Substitutions in a minibinder against a GCN5-related N-acetyltransferase

The starting design was a 65-residue minibinder that laid three strands against a GCN5-related N-acetyltransferase from Sandaracinus amylolyticus. All structures and outcomes described here were computed, and none was measured in an assay.

Target sequence: MELNEPEGTLRLRGFSLEDHDAFHAIWGDPEVIWWGHDPDREASRARLERVIASRARRGQGIGFWAIVDESIDDPGTRIVGDVVLQPAPFARGDLEIGWHLRRGCWGRGYAVRSARLLVRHAFDRLRLARVVAAIVPTNERSIAVAQRLGMRIEGRVMHGGMQHDLWALHRDD

Starting design: MTDEDFEEFKKLVEESTEDDLLVLVYDEDGNAEDFQVGDNEKVRKAIKRLKKVFKKNGKELFVLR

A model of the two together, with the target as the first chain:
Amino acid sequence: MELNEPEGTLRLRGFSLEDHDAFHAIWGDPEVIWWGHDPDREASRARLERVIASRARRGQGIGFWAIVDESIDDPGTRIVGDVVLQPAPFARGDLEIGWHLRRGCWGRGYAVRSARLLVRHAFDRLRLARVVAAIVPTNERSIAVAQRLGMRIEGRVMHGGMQHDLWALHRDD
Amino acid sequence: MTDEDFEEFKKLVEESTEDDLLVLVYDEDGNAEDFQVGDNEKVRKAIKRLKKVFKKNGKELFVLR
Repeated sequence: MELNEPEGTLRLRGFSLEDHDAFHAIWGDPEVIWWGHDPDREASRARLERVIASRARRGQGIGFWAIVDESIDDPGTRIVGDVVLQPAPFARGDLEIGWHLRRGCWGRGYAVRSARLLVRHAFDRLRLARVVAAIVPTNERSIAVAQRLGMRIEGRVMHGGMQHDLWALHRDD
Repeated sequence: MTDEDFEEFKKLVEESTEDDLLVLVYDEDGNAEDFQVGDNEKVRKAIKRLKKVFKKNGKELFVLR
């Protein structure tokens, strides 16, 4: 299952084991995964295997998605990040939406553009009533993405030992 | 036993080729699993039984559609 940006160059797809270098460039970078980056390539390989396995469920697209910029010819840099749609541990009964961009890929709209595709999938195909995100109040980049998506703060949650604002986006709002 | 009802549900999920329902199951530690399964009488009965059992054991089940 793939999602294509209607008027742009982005394509979302599942990860494969061939994406290991790109996946490690995201999850092994402490500037990107500041709460707990993977310490080495072996840790990223293990995470990638879990991500692939957990997403392999038929027809739903719940899990991690590679953000592919089709305008980039180099396969080593074409994957600019990931977006995720998965059960929210901090808000039981909801799916969370999340995004992580490779260093150097910030400020080009990749997170907002890709998250919009995934929100449309969640609302149109999965028929969800809403999606949520937990964002620490100091994470200015993620807050900007949530605002551009039209999300609003609806509460506070504890996640990973830290207090987060709970952002939500409702279908048909 | 709680595990027997959950294994019956998971067997129905494994046998299903439909994705009418999206079901989330949280264990007592907050870990979540998601399941996609056809909407039929057997599945509905299994979900109803699981909701009763999970309520007593600190687990939760949600049907999102």

On the binder's first strand, L22 rested against target I62, and L24 against target P87, G93 and L95. Binder Y26 lay along target R92 and hydrogen-bonded to the target backbone at A88 and G93. On the second strand, binder A32 met target P87 and binder Q36 met target Q60, which also formed a hydrogen bond with D19 in a binder loop. On the third, binder E60 made a salt bridge with target R92, while binder F62 and L64 covered target R92, G93, L95 and L128 between them. Binder R65 lay against target L126 and R127. Each step introduced substitutions into the best design so far and was judged against it.

In the first step, E18D with Y26H seemed to diminish predicted affinity, and the variant could not be placed reliably. Binder E18, in a loop, had made no lasting contact, whereas Y26 had engaged the target loop from A88 to G93. Histidine may have been too short to reach the same backbone groups, although the paired changes prevented a firm attribution.

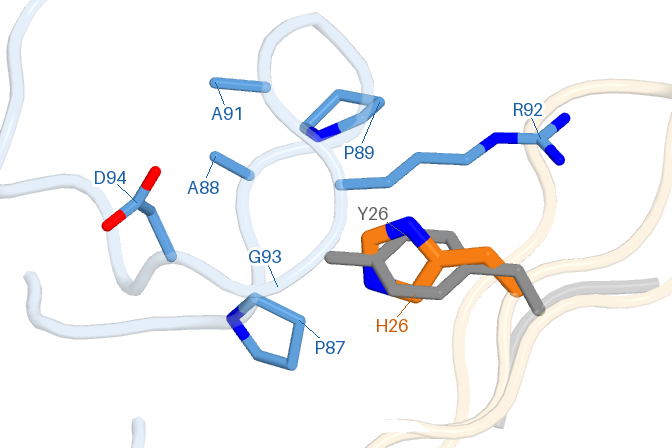
Y26H laid onto the earlier pose near target A88, R92 and G93, with the old side chain gray, the new one orange and target residues blue. These views use one predicted model apiece and draw its polar contacts as dashes; the text goes by what most predictions agree on, which may be fewer bonds.

Q36V probably improved binding, the model indicated. Valine lay against target Q60 as glutamine had, while binder L24 and Y26 lost contact with target G93, so the contacts did not explain the gain. The preference of valine for strands may have steadied the binder's second strand. Q36V was carried forward.

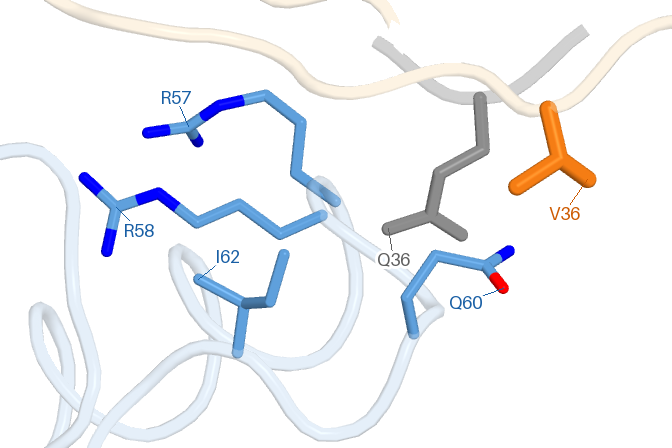
Q36V beside target R57, R58, Q60 and I62.

L22H, E33W and R65D were evaluated next, and the resulting design was predicted to bind far more loosely, with no dependable pose. Binder L22 had grazed target Q60, L126 and L128, and E33, on the second strand, had rested against target R57. Aspartate at binder position 65 removed a like charge beside target R127, but also the long side chain that had lain against it. Any of the changes could have contributed.

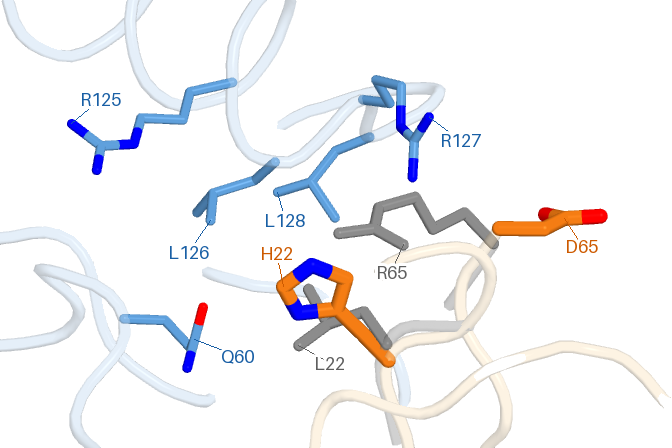
L22H and R65D laid onto the earlier pose near target Q60, L126, R127 and L128.

According to the prediction, Y26Q alone made the binder worse at holding the target. The tyrosine had covered target P87 and R92, and with glutamine no convincing arrangement emerged. Since glutamine can still form hydrogen bonds, the result suggested that the broad aromatic ring mattered.

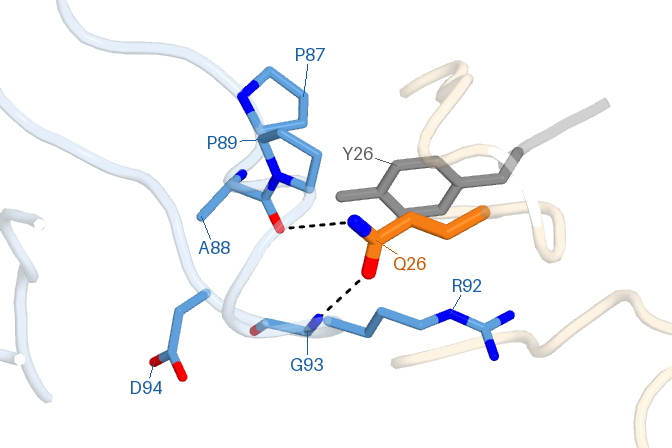
Y26Q beside target P87, A88, R92 and G93.

D20N seemed to lower computed affinity. The aspartate, on the binder's first strand, had only brushed target R127, and asparagine made no stable contact. The pose shifted: binder D34 gained a salt bridge with target R58 and a backbone hydrogen bond to target R57 but left target I62, while binder D19 lost its backbone bond to target R127 and Y26 left target P87. The negative charge may have helped orient the binder.

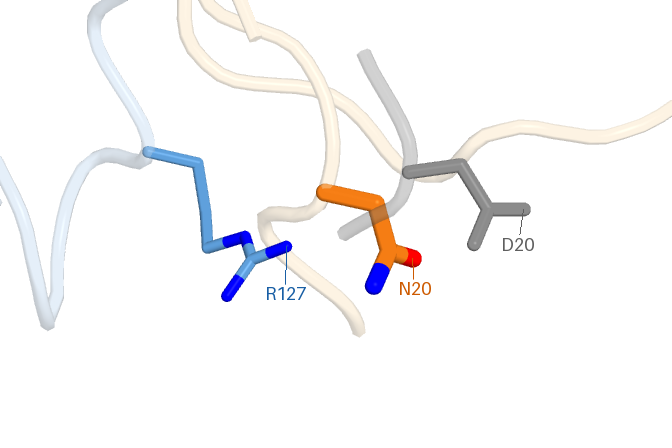
D20N near target R127.

Y26Q, E33Q and E60Y together probably impaired binding severely, and the calculation settled on no trustworthy pose. Besides the tyrosine ring, the binder gave up the glutamate beside target R57 and the glutamate paired with target R92. Removing acids from an arginine-rich surface plausibly compounded the loss seen with Y26Q alone.

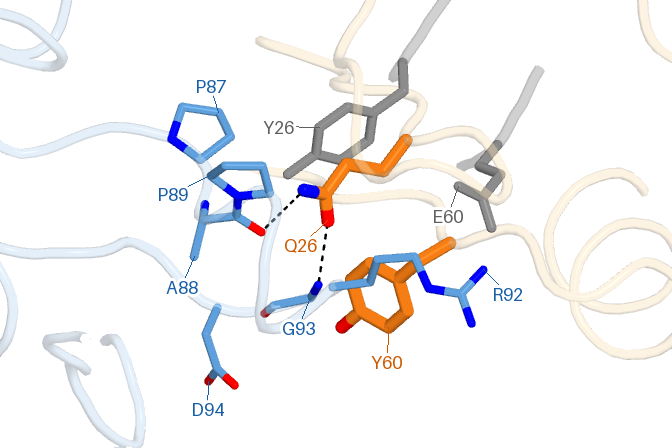
Y26Q and E60Y beside target P87, A88, R92 and G93.

The next step combined Y26L, E33M and F62K, giving a much looser predicted binder whose position was uncertain. Both aromatic rings that had lain against target R92 were gone, as was the acid near target R57. Lysine also brought positive charge toward R92, which would be expected to repel it.

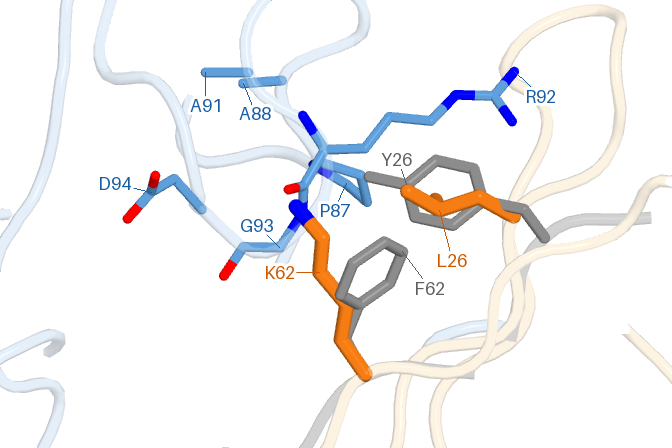
Y26L and F62K laid onto the earlier pose near target P87, R92 and G93.

According to the prediction, G30N with D34P made the binder better at holding the target. Both lay on the second strand. Glycine had scarcely reached target R92, whereas asparagine hydrogen-bonded to it and to the backbone of target P89. Proline kept the aspartate's contacts with target R58 and I62, offering a rigid, nonpolar ring that may have suited the isoleucine. Binder L24 and Y26 regained target G93 and the backbone of binder D27 bonded to target R92, although binder Y26 left target P87 and L64 left target G93. Both substitutions were kept, their separate contributions unknown.

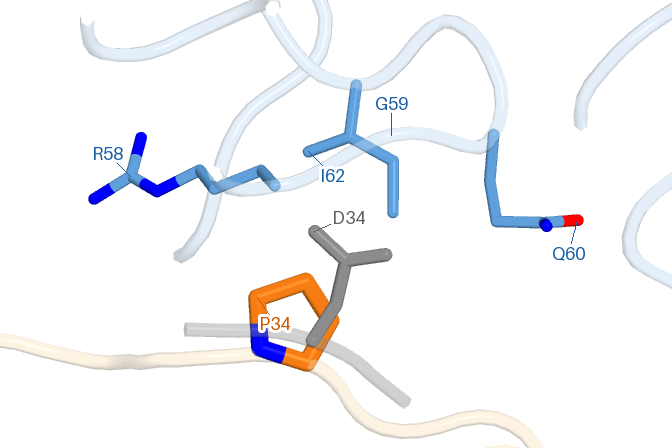
D34P beside target R58, Q60 and I62.

Y26L, E33I and F62Y seemed to diminish predicted affinity sharply, leaving no credible pose. Binder Y26 had touched target R92 and bonded to the backbone of target G93, E33 had by then formed a salt bridge with target R57, and F62 had covered target R92 and G93. Because the tyrosine and the acid were lost together, the step said little about whether position 62 tolerated an added hydroxyl.

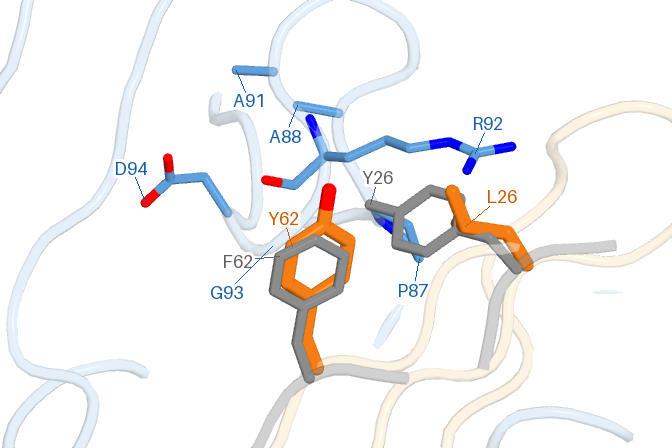
Y26L and F62Y laid onto the earlier pose near target P87, R92 and G93.

D19E, N30S and L64F probably weakened binding greatly, and the modelled placement became unreliable. Binder D19 had bonded to target R127 through its backbone, which glutamate could in principle also do. Serine may have been too short to bridge target P89 and R92 as asparagine had, and phenylalanine too bulky for the leucine's place against target L95 and L128.

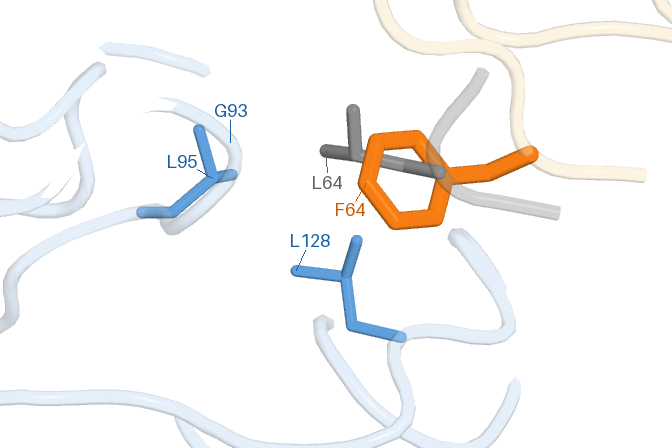
L64F beside target G93, L95 and L128.

F62Q was evaluated alone, and the result was predicted to be a far looser binder. Glutamine kept the contact with target G93 but lost that with target R92, which also lost its bond to the backbone of binder D27. Binder L64 reached target G93 again without making up the deficit. The phenyl ring had presumably given the long arginine side chain a flat surface to lie against.

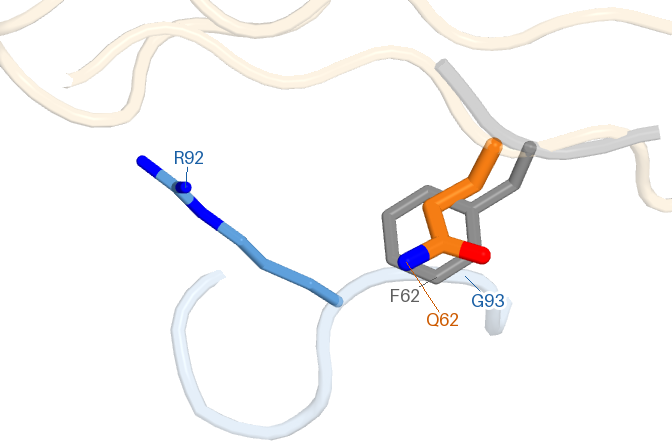
F62Q beside target R92 and G93.

According to the prediction, L22F left the binder about as good at holding the target. Leucine had only skimmed target L126 and L128, whereas phenylalanine settled against both and against target I62, and binder L64 gained target G93. The nonpolar patch evidently had room for the ring, but the added contact brought no clear benefit, and leucine was retained.

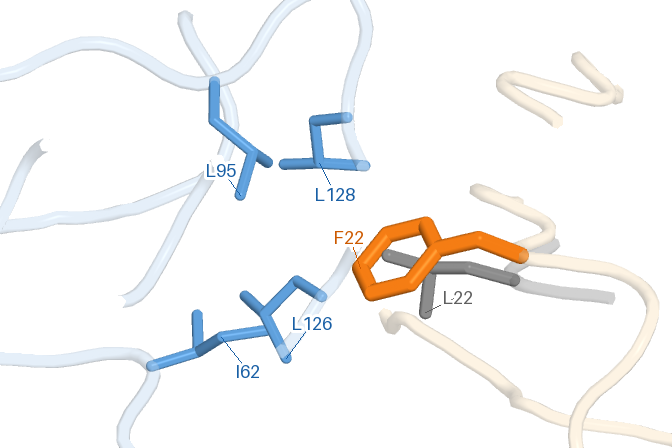
L22F among target I62, L95, L126 and L128.

L22H, this time alone, seemed to reduce computed affinity greatly, and no pose could be assigned with confidence. Although leucine had made only light contact with target L126 and L128, its nonpolar character appeared to matter. Since phenylalanine had fitted, polarity was a likelier cause than size, whether at the interface or within the binder's own fold.

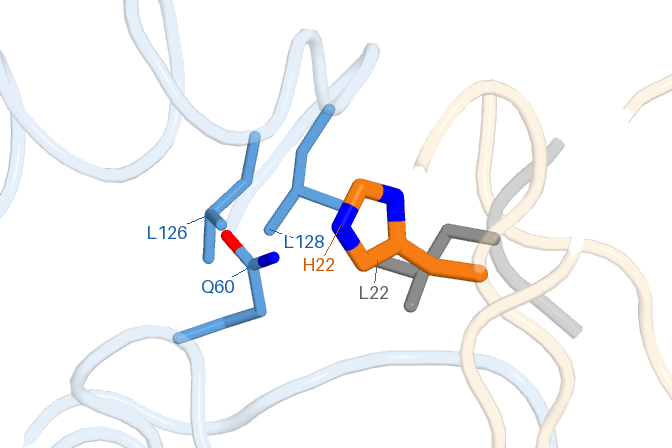
L22H near target Q60, L126 and L128.

L24D with R65E probably impaired binding in the model. The pose shifted, and the aspartate formed a salt bridge with target R58 in place of the leucine's contacts with target P87, G93 and L95. The glutamate made a backbone-to-backbone bond with target A129, replacing the arginine's contacts with target L126 and R127. Binder L64 gained target G93, but binder D19, Y26 and P34 lost their links to target R127, G93 and I62, respectively. Better charge matching apparently did not repay the lost nonpolar contact.

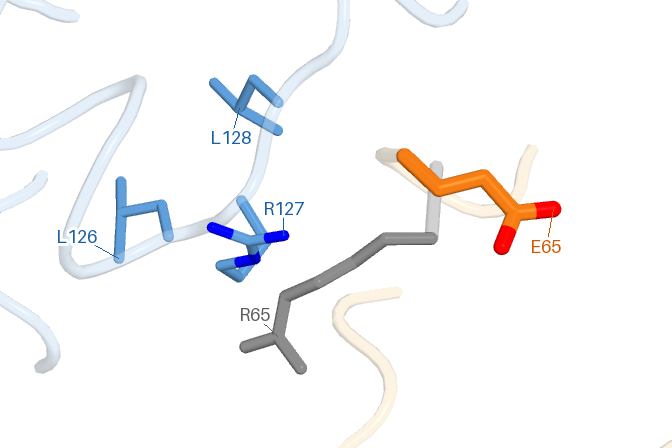
R65E beside target L126, R127 and L128.

The pair Y26N and L64N came next, and it gave a much weaker predicted binder with no well-defined pose. Small amides replaced the ring against target R92 and the leucine against target L95 and L128. Both sites probably needed more nonpolar surface than asparagine could supply.

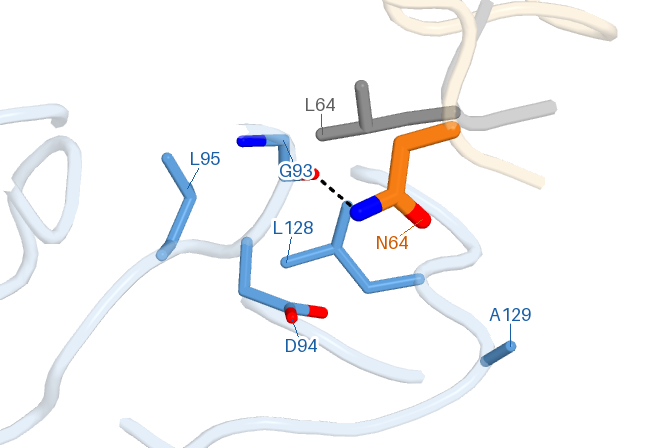
L64N beside target G93, L95 and L128.

According to the prediction, A32G, F54A and N57Q improved the binder's hold on the target. Glycine kept the alanine's backbone hydrogen bond to target R58 but gave up its contact with target P87, and binder Y26 lost its bond to target G93. Binder positions 54 and 57, in the second helix, had no consistent target contact before or after. The contacts offered no explanation, and all three substitutions were carried forward.

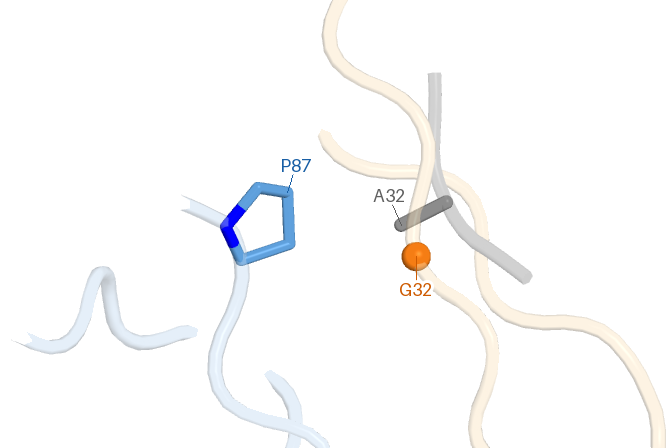
A32G near target P87.

D5E, E28K and K59G seemed to enhance predicted affinity and were also kept. Binder position 5, in the first helix, stayed clear of the target, while loop positions 28 and 59 made only glancing contact with target R92 before and after. Binder E60 lost its close packing with that arginine. One lysine had left the vicinity of R92 and another had arrived, so neither charge nor contacts readily accounted for the gain.

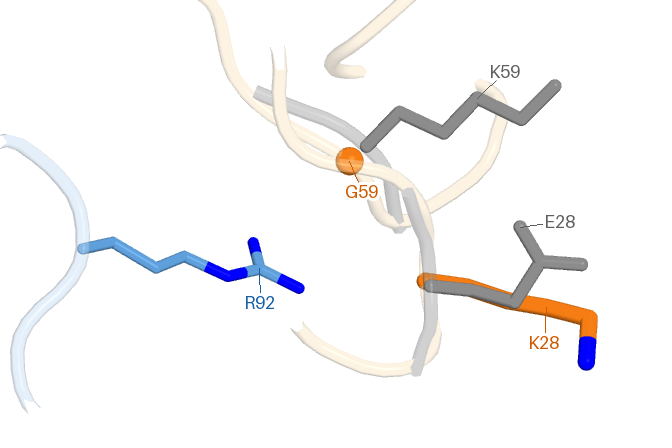
K59G and E28K near target R92.

This design was the best overall and was predicted to bind far better than the start, with a confidently modelled interface. It carried D5E, E28K, G30N, A32G, D34P, Q36V, F54A, N57Q and K59G.

Final design: MTDEEFEEFKKLVEESTEDDLLVLVYDKDNNGEPFVVGDNEKVRKAIKRLKKVAKKQGGELFVLR

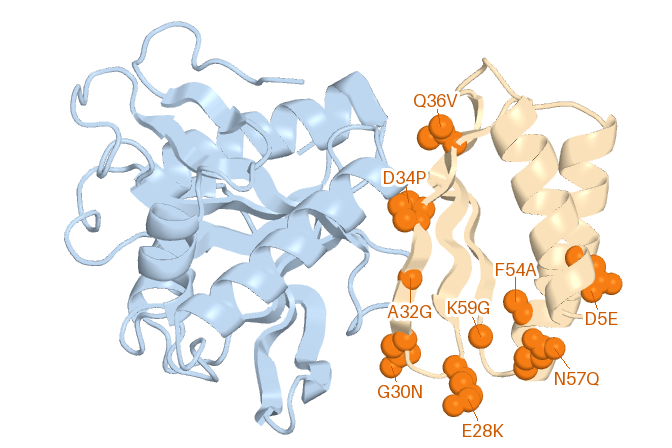
The final complex, with the target pale blue, the binder pale orange and the side chains that differ from the start as orange spheres.

Taken together, the predictions favored a binder that surrounded target R92, with aromatic rings at binder positions 26 and 62, asparagine at 30 and glutamate at 60. They favored leucine at binder positions 24 and 64, facing the target surface formed by P87, G93, L95 and L128, and a nonpolar residue at 22, where leucine and phenylalanine served about equally. Along the binder's second strand, the preferred design set E33 against target R57 and R58, P34 against target I62 and V36 against target Q60. The evidence was most direct for binder positions 20, 22, 26, 36 and 62, each of which was changed alone. The predictions disfavored neutralizing binder D20, placing histidine at 22, replacing either aromatic ring with glutamine and, less certainly, trading nonpolar contacts for extra acids, even on a target so rich in arginine.